# Substitutions in a nanobody against a bacterial MPN domain-containing protein

Target, a bacterial MPN domain-containing protein: MKRCSASIICVHNHPSGNPEPSPEDIEITKRLKSAGAIIGIDVLDHVIIGDQRYISLTERGLMSLTH

Starting nanobody, numbered sequentially along the chain: QVQLVESGGGSVQAGGSLRLSCAASGNTDSILILGWFRQAPGKEREGVAALIKIFGNTRYADSVKGRFTVSLDNAKNTVYLQMNSLKPEDTALYYCAAVAEDLDSDDDVPPLVLYWGQGTQVTVSA

The two are predicted to dock like this:
Amino acid sequence: MKRCSASIICVHNHPSGNPEPSPEDIEITKRLKSAGAIIGIDVLDHVIIGDQRYISLTERGLMSLTH
Amino acid sequence: QVQLVESGGGSVQAGGSLRLSCAASGNTDSILILGWFRQAPGKEREGVAALIKIFGNTRYADSVKGRFTVSLDNAKNTVYLQMNSLKPEDTALYYCAAVAEDLDSDDDVPPLVLYWGQGTQVTVSA
């Protein structure tokens, strides 16, 4: 994969309404970043949606835990 | 451990539509990212669309935004590329690709493997 430097933001909903990331959310983001690098996609963030609020791993400084 | 088979290619006049299919088989639960790529004669292979399997998020190349749509039927393990408003510059060999975990590995963290289909030809005439 060359030429195409694409980026993406993962988004999913917590049915509980609490957007706090779980350890599993961190781990899947780590795997997705590694998978993206192979296919030429830069996974920039993971946004978790709760009731009337959200948490961005990037805004919280949590993307460093996905390496 | 993952096999990808594309279908749905063909010839169409500019402005027409085609839907490509990519049937995945084997260890399909291990797939993390699905994508469509294309390569025109004399050009490098380029990414067209991608989909994150677990979350359904998608990304498109700027040249196809608004015209192409990628989607996944989880029950059939089949990813589609709906191509509308086709242009002669869309003429290419289209490939399905998947990044999946190699679950047969002894490693604590399974390695990631990139799989390709054989490609399906799309030809758009003026």

Nothing here was measured; every structure and every effect on binding is a prediction.

## F55G

In the F55G mutant, predicted binding was far weaker than in the starting design, the first incumbent. The ring of F55, in the nanobody's CDR2, had rested against target C10, H12, I28, L32 and H46, spanning strands and a helix. With glycine, the complex could not be modelled reliably, probably because nothing was left to cover that patch.

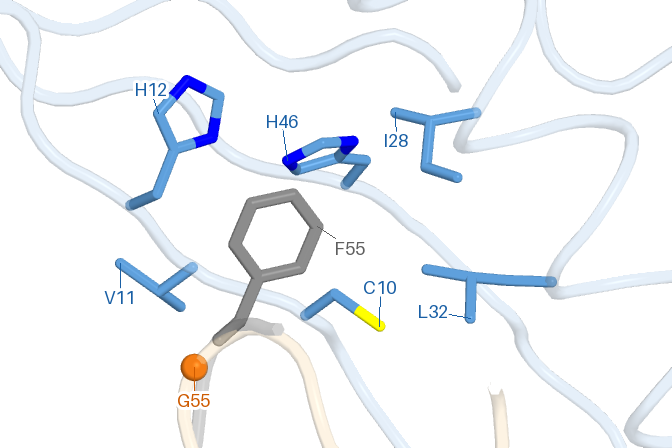
F55G beside target C10, H12, I28, L32 and H46, with the old side chain in gray, the new residue in orange and the target in blue. Throughout, dashed lines are the polar contacts of just the one model drawn; a bond that most other predictions lack is treated as absent in the text.

## G35R

G35R, in CDR1, appeared favorable to predicted binding, and this mutant became the incumbent. Glycine had only grazed target I39. Arginine lay against target I39 and I41 and hydrogen-bonded to the backbone of C4, I39 and G40, while nanobody E44 gained a salt bridge to target R3. Arginine likely suited the spot because its long stem can meet hydrophobic side chains while its tip donates hydrogen bonds to backbone carbonyls.

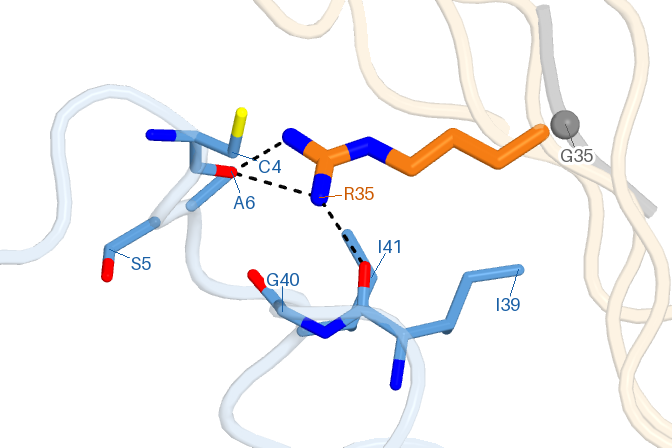
G35R with target C4, I39, G40 and I41.

## F55Q

Relative to the incumbent, F55Q made the nanobody a far poorer predicted binder. Glutamine only brushed target C10, L32 and H46. Nanobody N57 also lost its contact with target C10 and its hydrogen bond to the V11 backbone, and nanobody L32 lost target R31. A flexible polar chain apparently could not replace the ring's broad face or keep its neighbors seated.

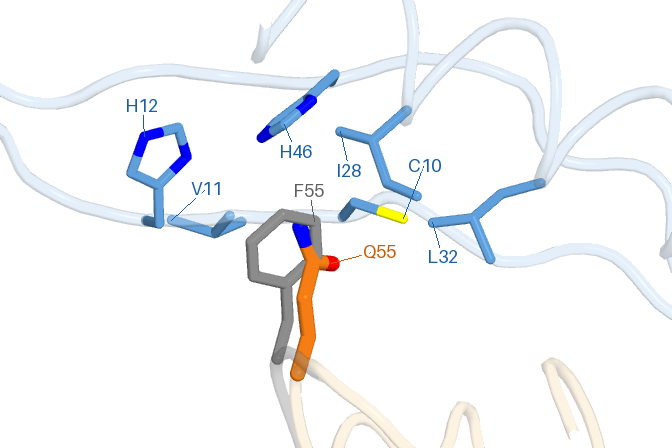
F55Q with target C10, H12, I28, L32 and H46.

## R59Y

Predicted binding was enhanced by R59Y, in CDR2, which joined G35R in the new incumbent. Arginine had contacted target I8. Tyrosine kept that contact, extended to I9 and hydrogen-bonded to the I9 backbone, although nanobody A50 lost touch with target I41. A ring with a hydroxyl seemed a good match for a stretch offering both isoleucine side chains and an accessible backbone.

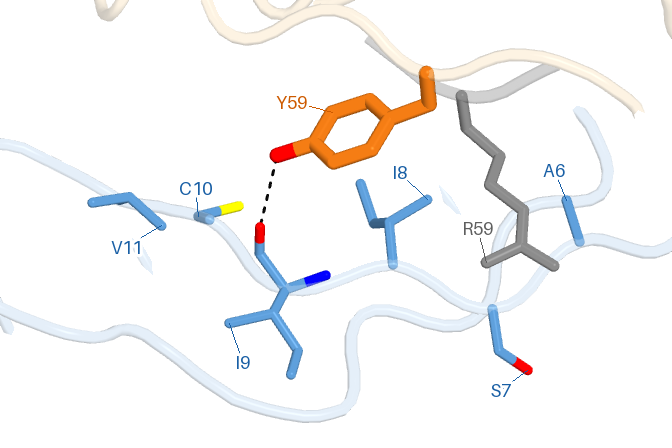
R59Y along target residues A6 to V11, including I8 and I9.

## E101Y

Grafting E101Y onto the incumbent greatly loosened its predicted grip. E101, in CDR3, had formed a salt bridge with R31 on the target's helix, and the mutant had no dependable binding arrangement. Losing the negative charge was the obvious suspect, though the added bulk may also have mattered.

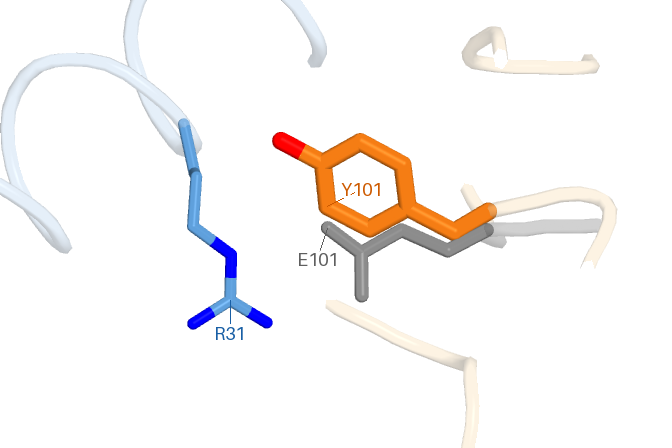
E101Y laid onto the earlier design's pose, next to target R31.

## N57F

With N57F, in CDR2, the modelled association was much weaker than the incumbent's. Asparagine had touched target C10 and V11 and hydrogen-bonded to the V11 backbone. Phenylalanine contacted target I8 and C10, but its side chain cannot make such a bond. Extra hydrophobic surface was apparently a poor trade for a polar link to the strand.

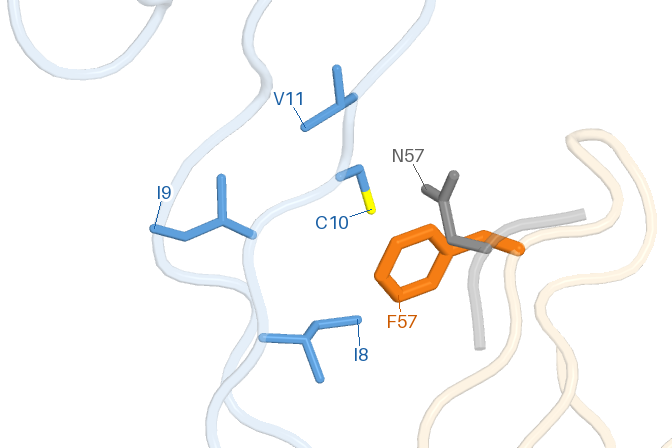
N57F beside target I8, I9, C10 and V11.

## L32Y

L32Y, in CDR1, looked highly unfavorable to predicted binding. The nanobody's leucine had nestled against target R31 and A35, and with tyrosine no trustworthy placement emerged. A larger, rigid ring may not have fitted so close to the helix.

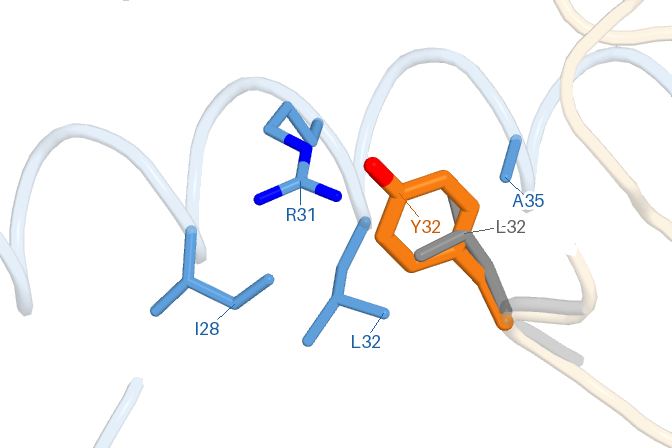
L32Y laid onto the earlier design's pose, with target I28, R31, L32 and A35.

## F55H

Compared with the incumbent, F55H gave a much worse predicted binder. In this background, phenylalanine contacted target H12, I28, L32 and H46; with histidine, the docking was too uncertain to assign contacts. Aromatic character alone seemed insufficient, perhaps because histidine is smaller and more polar.

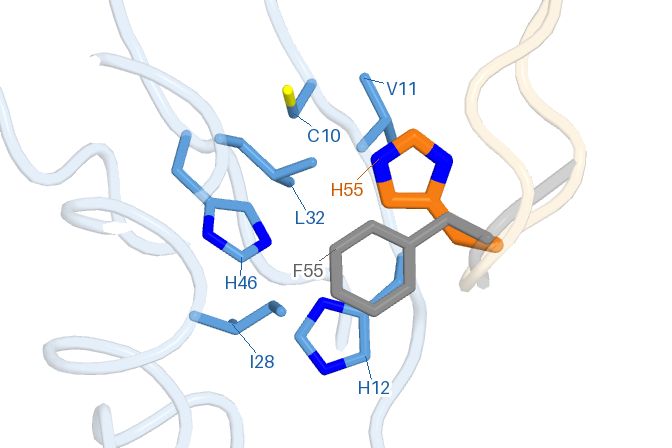
F55H laid onto the earlier design's pose, with target H12, I28, L32 and H46.

## L32A

Computed binding was sharply diminished by L32A, and the model found no convincing way to seat the nanobody. Alanine presumably fell short of target R31 and A35, which leucine had reached. Together with L32Y, this suggested that the position needed a side chain of about leucine's size and shape.

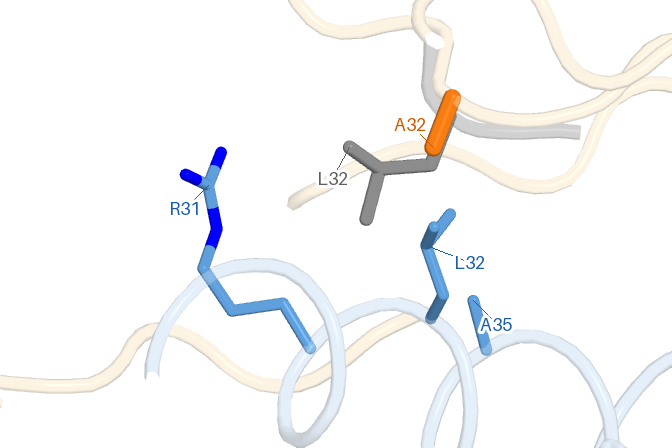
L32A laid onto the earlier design's pose, with target R31, L32 and A35.

## I54Y

Putting I54Y into the incumbent's CDR2 severely weakened its predicted hold. Both isoleucine and tyrosine touched target I28, and the only contact lost was between nanobody N57 and target V11. The bigger ring may have nudged the loop, but the contacts did not explain so large a drop.

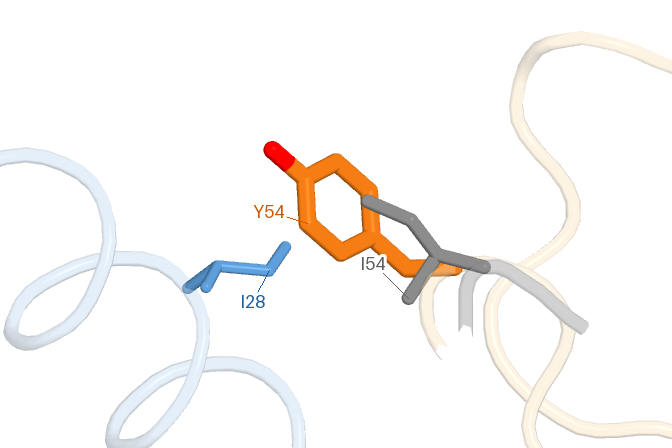
I54Y next to target I28.

## R35V

In the R35V mutant, computed binding fell far below the incumbent's. Valine still touched target I39, but gave up I41 and the hydrogen bonds to the backbone of C4, I39 and G40. Nanobody V99 also lost target I38. A short hydrophobic side chain apparently supplied only a small part of what arginine offered.

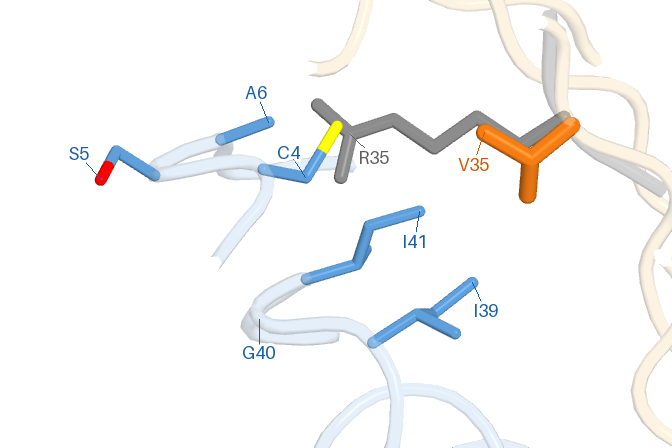
R35V with target C4, I39, G40 and I41.

## F55I

F55I proved strongly unfavorable to predicted binding. The mutant yielded no reliable complex, so nothing could be identified in place of the ring's contacts with target H12, I28, L32 and H46. Isoleucine is thoroughly hydrophobic, which suggested that the patch also required reach or a flat shape.

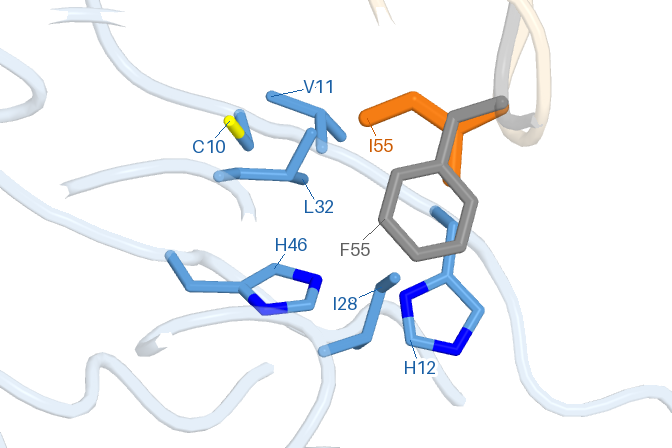
F55I laid onto the earlier design's pose, with target H12, I28, L32 and H46.

## E101D

Relative to the incumbent, E101D made a poorer predicted binder, though the loss was milder than with tyrosine. Aspartate kept the salt bridge to target R31, so the contacts alone did not account for the decline. Being one methylene shorter than glutamate, it may have reached the arginine with less comfortable geometry.

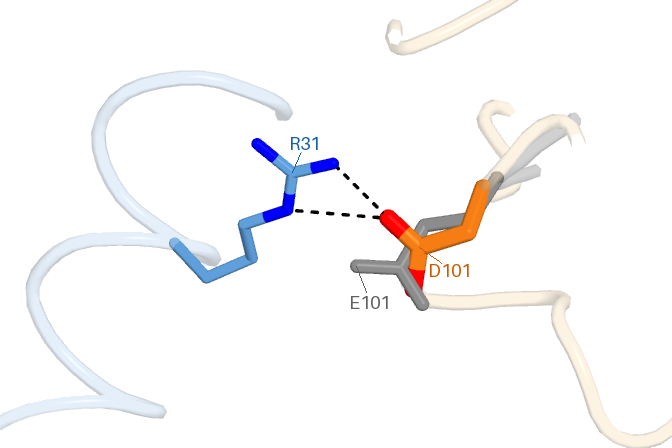
E101D next to target R31.

## I33G

Predicted binding was greatly reduced by I33G, in CDR1. Isoleucine had sat against target A35 and I39, whereas glycine merely skimmed I39. Nanobody F37 and L114 also lost target I39, and N57 lost its contact with V11. New contacts, from nanobody A50 to target I41 and from F55 to target C10, did not compensate. The isoleucine probably helped hold together a hydrophobic cluster around target I39.

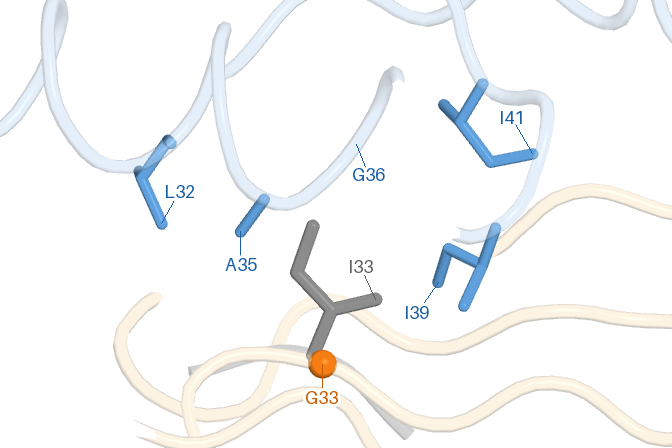
I33G with target L32, A35, G36, I39 and I41.

## I54V

Introducing I54V left the incumbent's predicted grip about the same, and the substitution was not carried forward. Valine touched target I28 just as isoleucine had. Set beside I54Y, this suggested that the position tolerated a slightly smaller aliphatic side chain much better than a large aromatic one.

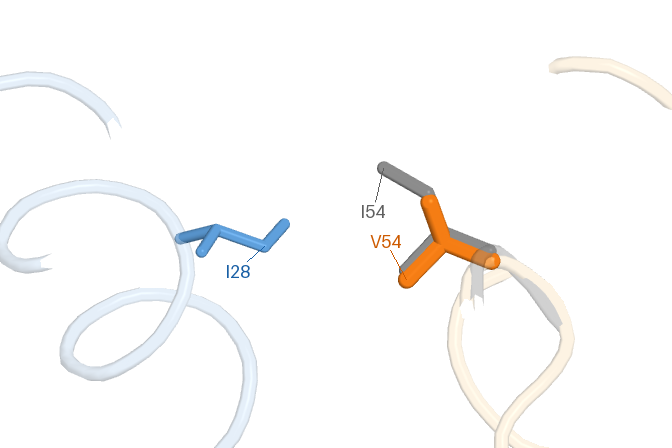
I54V next to target I28.

## R35G

With R35G, which restored the original glycine, modelled binding was far weaker than in the incumbent. Arginine's contacts with target I39 and I41 vanished along with its hydrogen bonds to the target backbone, and glycine made no persistent contact. Nanobody F37 also lost target C4. The reversal showed that arginine still mattered to the prediction with Y59 in place.

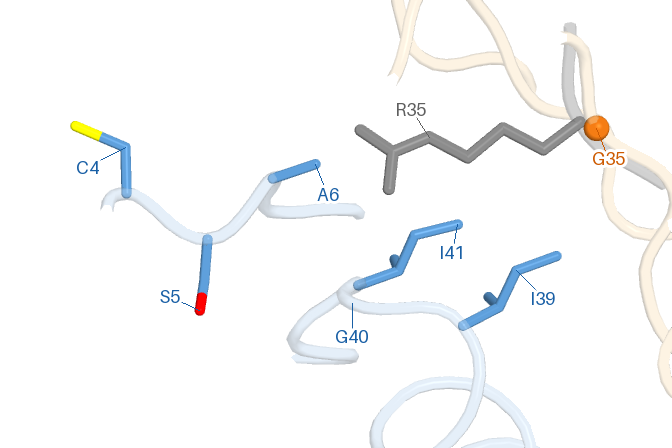
R35G with target C4, I39, G40 and I41.

## F55V

F55V appeared very unfavorable to predicted binding, and the nanobody could not be positioned with any certainty. Valine was probably too short to span target H12, I28, L32 and H46 as phenylalanine had. Like the other replacements here, it lacked a large, flat, nonpolar face.

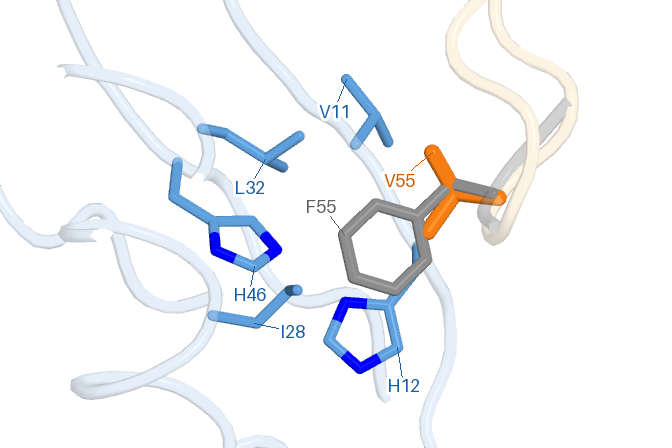
F55V laid onto the earlier design's pose, with target H12, I28, L32 and H46.

## The resulting design and what the target wants

The best design overall carried G35R and R59Y. It was predicted to bind far better than the starting nanobody, although confidence in its modelled interface was only moderate.

Final sequence: QVQLVESGGGSVQAGGSLRLSCAASGNTDSILILRWFRQAPGKEREGVAALIKIFGNTYYADSVKGRFTVSLDNAKNTVYLQMNSLKPEDTALYYCAAVAEDLDSDDDVPPLVLYWGQGTQVTVSA

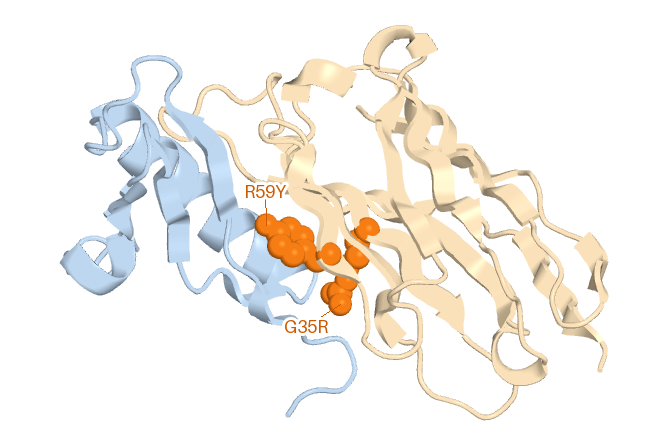
The whole final complex, with the target in pale blue, the nanobody in pale orange and the side chains changed by G35R and R59Y as orange spheres.

The predictions favored side chains that hydrogen-bond to the target's backbone while also lying against its side chains. On the nanobody, that meant arginine at 35 for target C4 and I39 to I41, tyrosine at 59 for target I8 and I9, and asparagine at 57 for target C10 and V11. They also favored an acid at 101 opposite target R31, preferably glutamate.

The hydrophobic contacts were particular about shape. The predictions favored phenylalanine at 55 across target H12, I28, L32 and H46, leucine at 32 against target R31 and A35, isoleucine at 33 against target A35 and I39, and isoleucine or valine at 54 beside target I28. Nanobody F37, R45, I52, V99, L112 and L114 completed the modelled interface but were never varied.

The changes to avoid, by these predictions, were shrinking nanobody positions 32, 33 or 35, putting a large ring at 32, 54, 57 or 101, and trading F55 for anything smaller or more polar.